Scientist: The target is copper resistance protein CopC: MLRVFSVMVGASLLVSTALAHSSKEGTMPEDGAVLEVAPAEISILFDEAATLTRVALTHSHGDVSDETRLDAPRDATDAATLEAPDLGPGTYTVDWRALSSDGHPVNGSFSYTVTGD

The starting nanobody is: QVQLVETGGGLVQPGGSLKLSCAASGSISSFYRVGWYRQAPGKQRELVATMKSDGSTNSEDSVKGRFTISRDNAKNTVYLQMNSLKPEDTAVYYCNAIYLGVSLIRYWGQGTQVTVSS

Structure prediction before any mutation:
């Protein structure tokens, strides 16, 4: 008589859900982009609708660094586009905070460099 | 300029299935993300399912397990297989594509009506 083995497939049904916390899918400009001209707009894409609650842009050139609060759309969206200032050559670092549609706070950062030619 | 044209909508009974198609006038492999949105009467347009250029997908919780997004790059076509349809799925379904170039560009189709009613 052969004994039946119970094969327990150790697939944790919750593992992939725990790793699916990402709310940001990408940015425009791409993080680390090098541009000749400062973009008039920046964009943050989310994997589900979110509401931006704070966006700060830090411009650094030489030893000088300045932070500016950007006006963010107040509507929940899966792709948020903001007007961005032209502060000349330097590194632009964008730090942002949002609430996902289920109410979880999320945050992130990206940067781009403007050479000015 | 990219054009998106949806087909495959119609009237279906609860529990039925439909397959939506979205034909693109350009290469869909060049888009950052393609997807399907829907808008029911009196409601905001909502995301249903998306697929990024690397083939990874995401879908709204209410349609998980019932709706499947896919694509055929050779035909420049995006699909939405909709199974186990419910009256709550009644909406105009829009194809969408996102291109990331110098700026973010969204392309929308004109939509196709899906009606789930007995």
């Amino acid at each position: 008589m052969l004994r039946v083995f119970s094969v327990m497939v150790g697939a944790s049904l919750l593992v992939s859900t725990a790793l699916a916390h990402s709310s940001k899918e990408g940015t425009m400009p791409e993080d680390g982009a090098v541009l000749e001209v400062a973009p008039a707009e920046i964009s943050i894409l989310f994997d589900e609708a979110a509401t931006l609650t704070r966006v700060a842009l830090t411009h650094s050139h030489g030893d000088v660094s300045d932070e500016t609060r950007l006006d963010a759309p107040r509507d929940a969206t899966d792709a948020a586009t903001l007007e961005a200032p032209d502060l000349g050559p330097g590194t632009y670092t964008v730090d942002w905070r949002a609430l996902s549609s289920d109410g979880h706070p999320v945050n992130g950062s990206f940067s781009y460099t403007v050479t000015g030619d | 300029q990219v054009q998106l044209v949806e087909t495959g909508g119609g009237l279906v009974q609860p529990g039925g299935s439909l397959k939506l198609s979205c034909a693109a006038s350009g290469s869909i492999s060049s888009f950052y993300r393609v997807g399907w949105y829907r808008q029911a009467p009196g409601k905001q347009r909502e995301l249903v399912a998306t697929m990024k250029s690397d083939g990874s997908t995401n879908s709204e919780d209410s349609v998980k397990g019932r709706f499947t997004i896919s694509r055929d790059n050779a035909k420049n076509t995006v699909y939405l297989q909709m199974n186990s349809l419910k009256p709550e799925d009644t909406a105009v379904y829009y194809c969408n594509a996102i291109y990331l170039g110098v700026s973010l560009i969204r392309y929308w189709g004109q939509g196709t009506q899906v009606t789930v009613s007995s």

All structures and changes in binding here are computational predictions, and none has been confirmed by measurement.

What do Asn58→Tyr in the binder's CDR2 and Leu104→Ser in CDR3 do?

Colleague: Predicted affinity decreases, so the starting design remains our reference. There, Asn58 hydrogen-bonds to the backbone of target Asp47, and Leu104 rests against target Ser43 and Leu45. The mutant cannot be placed reliably on CopC, and neither substitution can be blamed alone.

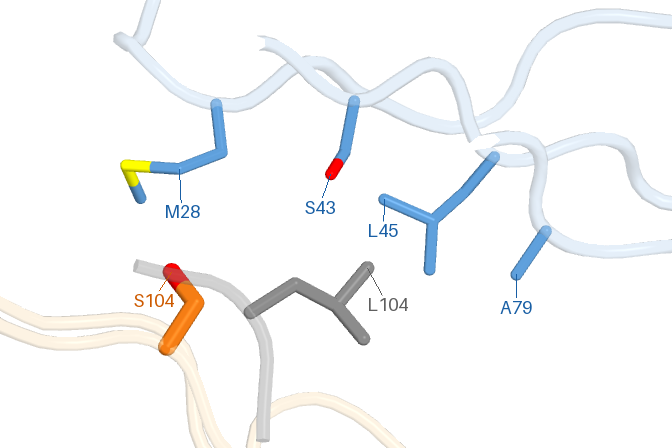
Leu104→Ser is overlaid on the reference pose near target Ser43 and Leu45, with the old side chain gray, the new one orange and target residues blue. The close-ups each come from a single predicted structure, whose polar contacts are dashed; a bond that most other predictions lack is treated as absent in the text.

Scientist: What about Ser103→Asn in CDR3?

Colleague: Predicted affinity is essentially unchanged, and the reference stays. Either side chain only grazes target Met28. Binder Leu100 loses its contact with target Leu45, apparently at little cost.

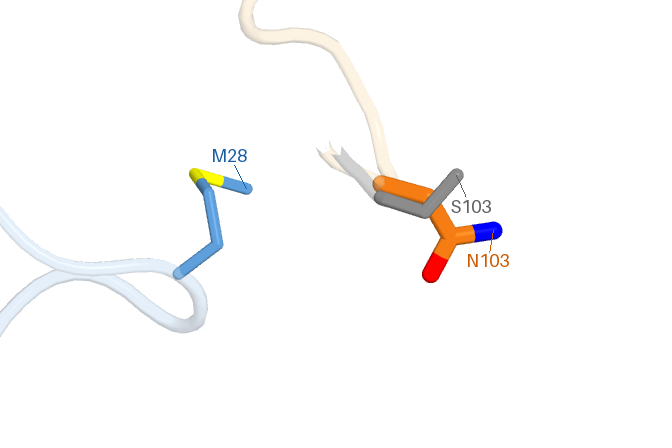
Ser103→Asn is shown beside target Met28.

Scientist: And Lys52→Tyr in CDR2?

Colleague: It underperforms in silico and is dropped. Lys52 only brushes target Glu25, and the mutant has no dependable binding geometry, so the contacts don't explain the decline.

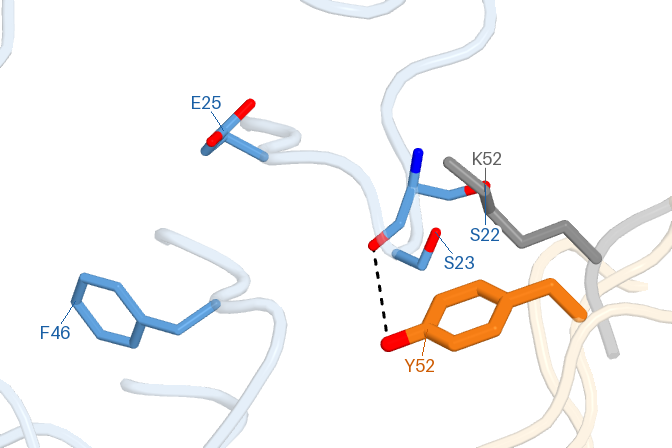
Lys52→Tyr appears with target Ser22, Ser23, Glu25 and Phe46.

Scientist: How does Arg106→His in CDR3 fare?

Colleague: It scores below the reference. Arg106 forms a salt bridge with target Asp78. The mutant's placement is uncertain, but histidine, being shorter and mostly neutral, probably cannot replace that pairing.

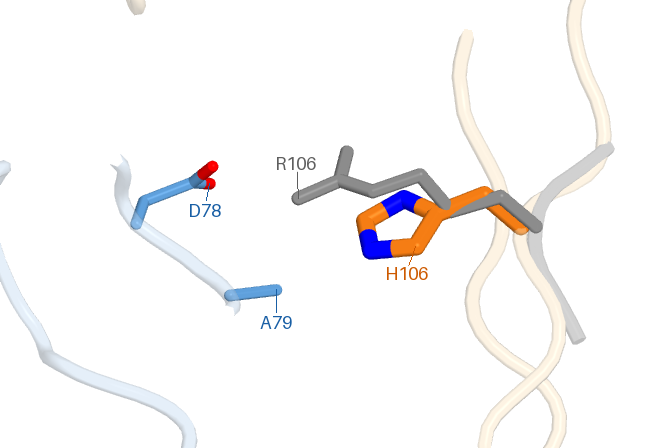
Arg106→His is overlaid on the reference pose beside target Asp78 and Ala79.

Scientist: Suppose CDR3 takes Leu100→Ile and Arg106→Tyr?

Colleague: Predicted affinity is lower, and neither is kept. No reliable complex emerges. Tyrosine lacks the charge to pair with target Asp78, while isoleucine's branching might disturb Leu100's fit against target Leu45.

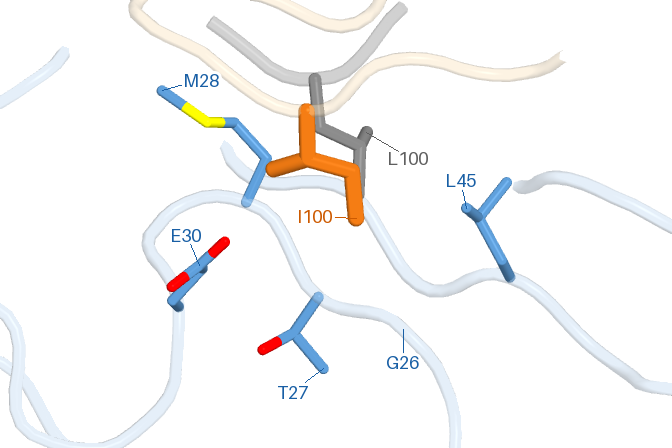
Leu100→Ile is shown with target Thr27, Met28 and Leu45.

Scientist: What of Arg33→Met in CDR1 with Val102→Pro in CDR3?

Colleague: The pair is computed to be unfavorable. Arg33 forms salt bridges with target Glu25 and Asp78 and hydrogen-bonds to the target's Phe46 backbone, whereas Val102 scarcely reaches target Met28. Losing arginine's polar contacts is a plausible cause, though proline could also distort the loop, and the mutant's position is unresolved.

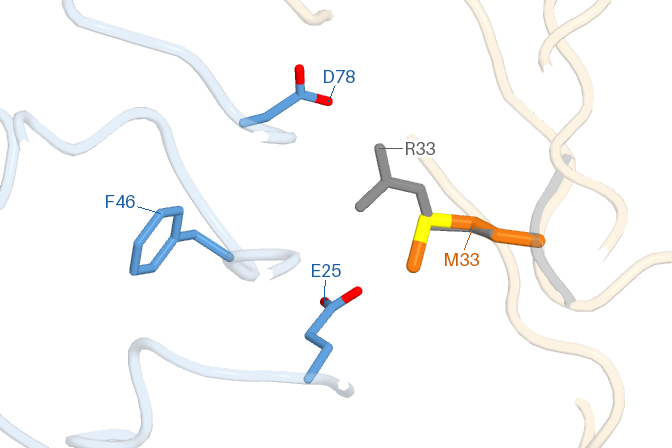
Arg33→Met is overlaid on the reference pose with target Glu25, Phe46 and Asp78.

Scientist: And Gly101→Ala with Arg106→Ile, both in CDR3?

Colleague: This mutant scores below the reference, still the starting design. Gly101 only skims target Met28. The new geometry is uncertain, but every mutant lacking Arg106 has declined, suggesting that its salt bridge to target Asp78 matters.

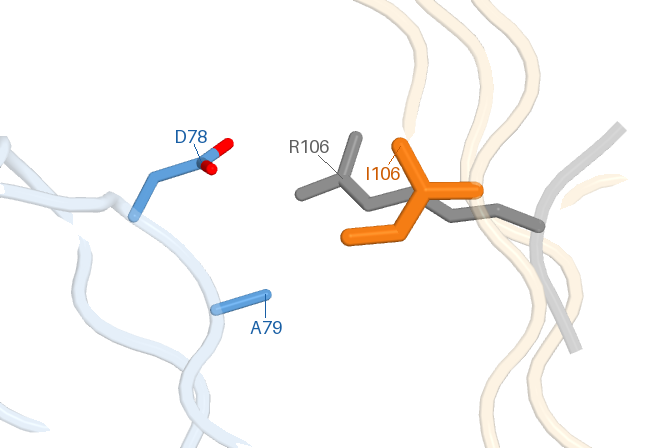
Arg106→Ile appears beside target Asp78 and Ala79.

Scientist: What happens with Tyr32→Asn in CDR1 and Ile98→Phe in CDR3?

Colleague: Predicted affinity increases, and this becomes the reference. Tyr32 touched target Glu25 and Leu45 and hydrogen-bonded to the Glu25 backbone; Asn32 makes no persistent contact. Phe98 keeps isoleucine's contact with target Leu45 and also reaches Ala79, so its ring may cover this nonpolar patch more fully.

Elsewhere, binder Tyr37 gains a hydrogen bond to target Thr77, binder Arg106 gains one to the target's Ala79 backbone, and binder Leu47 meets target Ala49. Binder Tyr37 and Leu104 lose their packing against target Asp78 and Leu45, respectively. The interface seems to resettle, and neither substitution earns the credit alone.

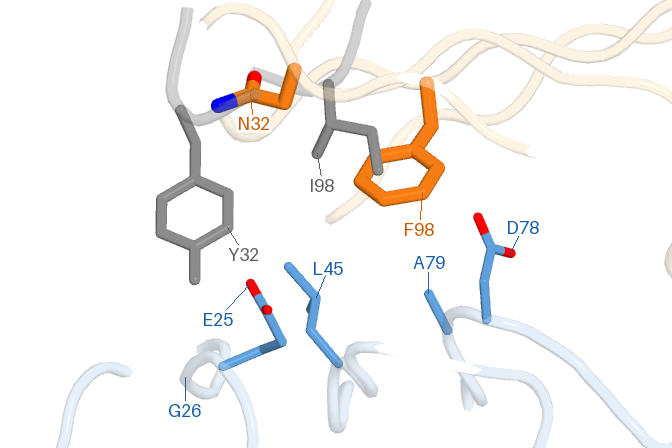
Ile98→Phe and Tyr32→Asn are shown with target Glu25, Leu45 and Ala79.

Scientist: From there, what about Phe98→Trp and Ser103→Gly in CDR3?

Colleague: Predicted affinity is far lower, so both are discarded. The complex cannot be modelled with confidence. Tryptophan may be too bulky for the patch at target Leu45 and Ala79; Ser103 has no lasting contact, though glycine could loosen the loop.

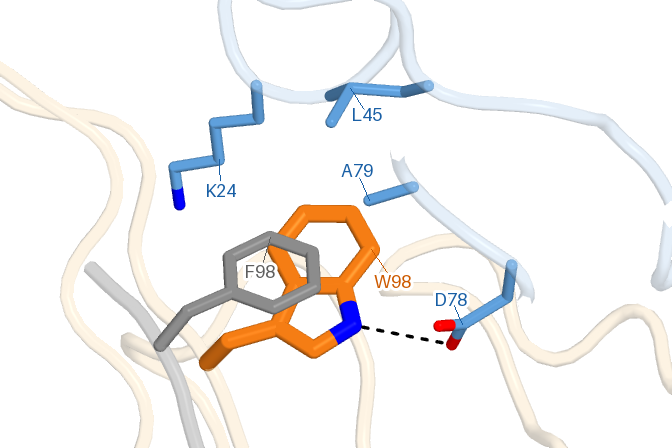
Phe98→Trp appears with target Leu45, Asp78 and Ala79.

Scientist: How about Asn32→Tyr with Lys52→Arg?

Colleague: That scores far below the reference, in which Lys52 now forms a salt bridge with target Asp47 and Asn32 has no stable partner. Arginine might disturb the bridge, or tyrosine might crowd an interface containing Phe98. Without a trustworthy placement, both are conjecture.

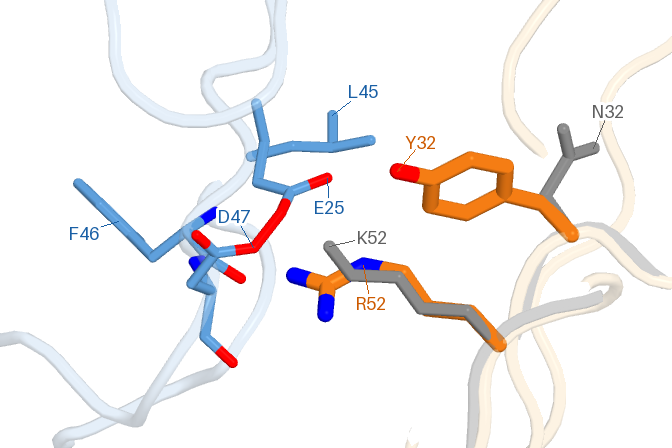
Lys52→Arg and Asn32→Tyr are overlaid on the reference pose near target Glu25, Leu45 and Asp47.

Scientist: And Asn32→Tyr with Ile105→Glu in CDR3?

Colleague: It underperforms badly in silico. Neither original residue consistently touches CopC, and the mutant's geometry is unclear, so contacts offer little explanation. Tyr32 is common to this mutant and the previous one, which suggests it no longer fits.

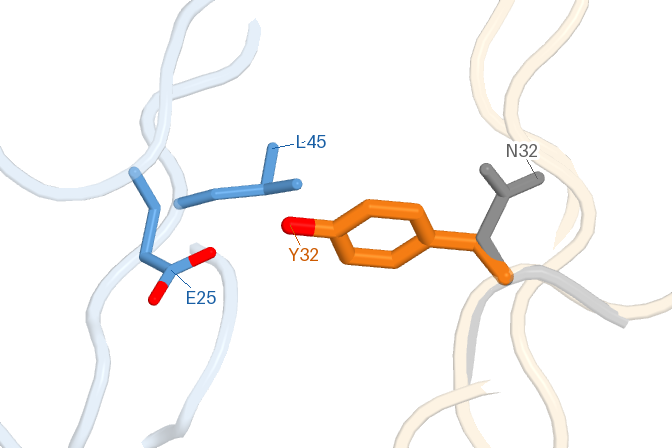
Asn32→Tyr is overlaid on the reference pose beside target Glu25 and Leu45.

Scientist: What does Leu104→Ser do by itself?

Colleague: Predicted affinity is much higher, making this the reference. Leucine lay against target Ser43; serine hydrogen-bonds to it and adds a backbone hydrogen bond with target Glu41. A small polar residue seems to suit this polar strand surface.

Binder Asn32 and Arg33 now meet target Leu45, and binder Leu47 meets target Thr77, although target Asp78 loses its salt bridge to Arg33 and its hydrogen bond to binder Tyr37. The same substitution was in the unfavorable first mutant, so its surroundings apparently matter.

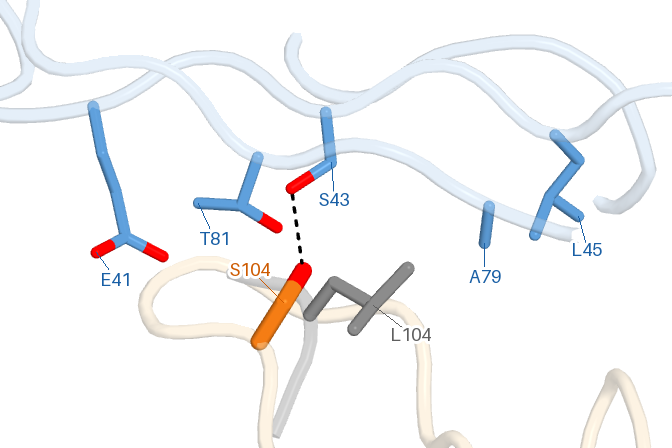
Leu104→Ser is shown with target Glu41, Ser43 and Leu45.

Scientist: What about Arg33→Lys in CDR1?

Colleague: Predicted affinity decreases sharply, so arginine stays. Lysine retains the contacts with target Leu45, Asp78 and the Phe46 backbone, but loses the salt bridge to Glu25. Binder Leu47 and Leu100 also part from target Thr77 and Leu45, respectively. Charge alone seems insufficient: arginine's longer, forked side chain can probably span more partners.

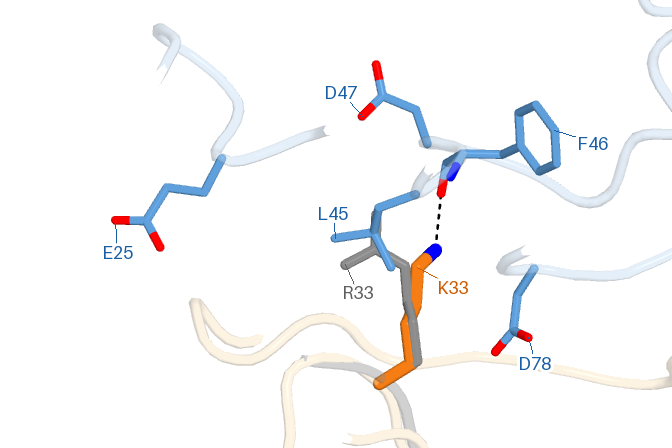
Arg33→Lys appears with target Glu25, Leu45, Phe46 and Asp78.

Scientist: And Lys52→Arg with Leu100→Phe?

Colleague: Together they are computed to be strongly unfavorable. Arg52 trades the salt bridge with target Asp47 for a hydrogen bond to its backbone. Phe100 keeps leucine's contacts with target Thr27, Met28, Ser43 and Leu45, adding Glu25 and Gly26.

Binder Arg33 regains its bridge to target Asp78, but binder Arg106 loses its bonds to target Thr77 and Asp78, and binder Asn32 leaves target Leu45. The larger ring may gain contact by displacing more valuable interactions.

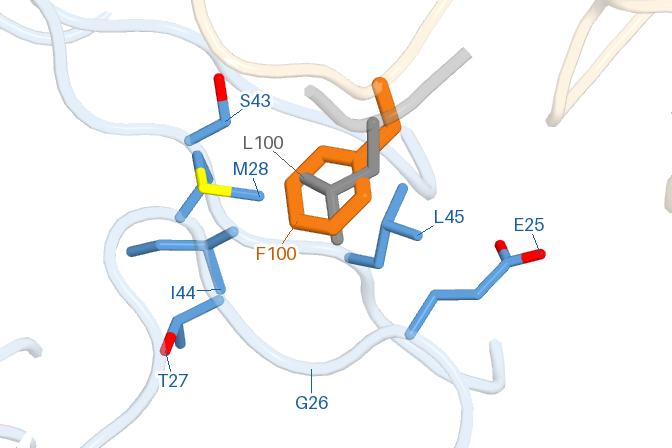
Leu100→Phe is shown with target Glu25, Gly26, Thr27, Met28, Ser43 and Leu45.

Scientist: How do Ser53→Tyr in CDR2 and Gly101→Phe in CDR3 fare?

Colleague: They score far below the reference and are dropped. Ser53 hydrogen-bonds to target Glu25; Tyr53 has a backbone hydrogen bond there and leans on target Lys24. Phe101, like glycine, hardly reaches target Met28. Binder Ser104 shifts its hydrogen bond from target Ser43 to Thr81, and binder Leu100 loses target Thr27, suggesting that the added bulk moves CDR3.

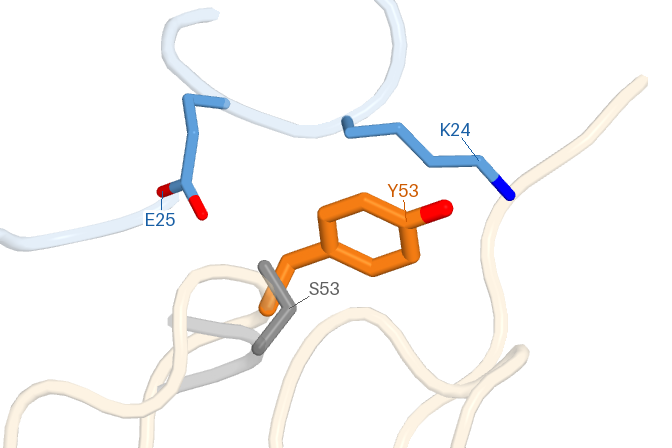
Ser53→Tyr appears beside target Lys24 and Glu25.

Scientist: What about Lys52→Arg with Asn58→Tyr, both in CDR2?

Colleague: This mutant outperforms the reference in silico and replaces it. Arg52 gives up lysine's salt bridge but lies against target Asp47 and hydrogen-bonds to its backbone. Where Asn58 touched target Glu48, Tyr58 covers both Glu48 and Ala49 and hydrogen-bonds to target Ser101. Binder Tyr37 recovers its bond to target Asp78, while binder Leu47 loses target Thr77.

Tyrosine's ring and hydroxyl plausibly suit these target loops, but neither substitution is isolated, and each also appeared in unfavorable combinations.

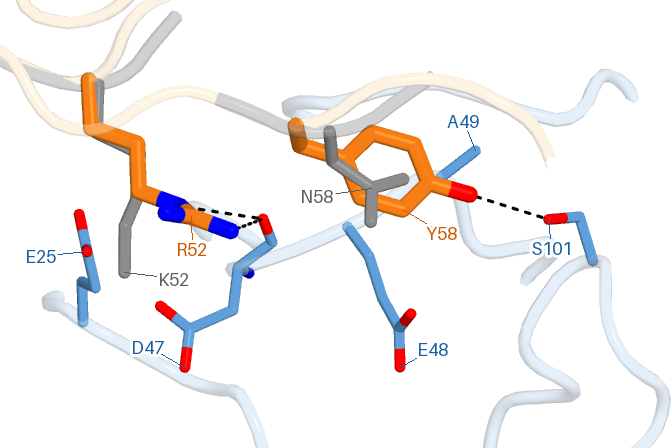
Asn58→Tyr and Lys52→Arg are shown with target Asp47, Glu48, Ala49 and Ser101.

Scientist: Which design is best overall?

Colleague: This last one, with predicted affinity far higher than at the start. It carries Tyr32→Asn, Lys52→Arg, Asn58→Tyr, Ile98→Phe and Leu104→Ser: QVQLVETGGGLVQPGGSLKLSCAASGSISSFNRVGWYRQAPGKQRELVATMRSDGSTYSEDSVKGRFTISRDNAKNTVYLQMNSLKPEDTAVYYCNAFYLGVSSIRYWGQGTQVTVSS

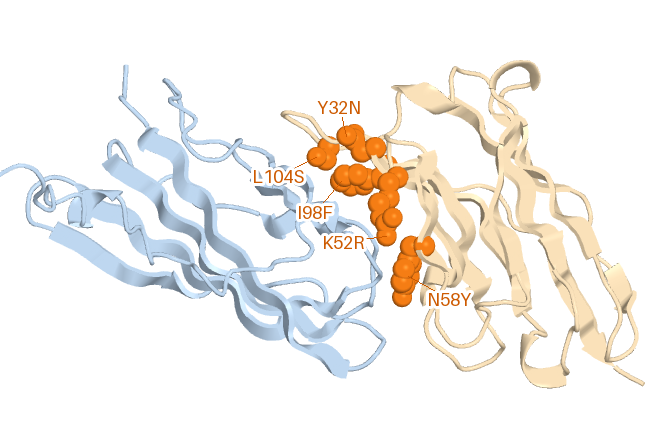
The whole complex shows the target in pale blue and the binder in pale orange, with side chains that differ from the start as orange spheres.

Scientist: So what does CopC want from a binder?

Colleague: The predictions favor arginines at binder positions 33 and 106, pairing with target Glu25 and Asp78, and hydrophobic Phe98 and Leu100 around target Leu45. They also favor small polar residues nearby: Asn32, alongside Phe98, and Ser104, facing target Glu41 and Ser43.

In CDR2, Arg52 and Tyr58 together suit the target's Asp47 to Ala49 loop. Binder Tyr37, Leu47 and Thr50 surround target Asp78, and binder Glu60 hydrogen-bonds to target Ser101, though these binder positions were never varied.

The predictions discourage replacing Arg106, or exchanging Arg33 even for lysine. Less certainly, since the evidence comes from paired substitutions, they argue against extra bulk at binder positions 32, 53, 98, 100 and 101.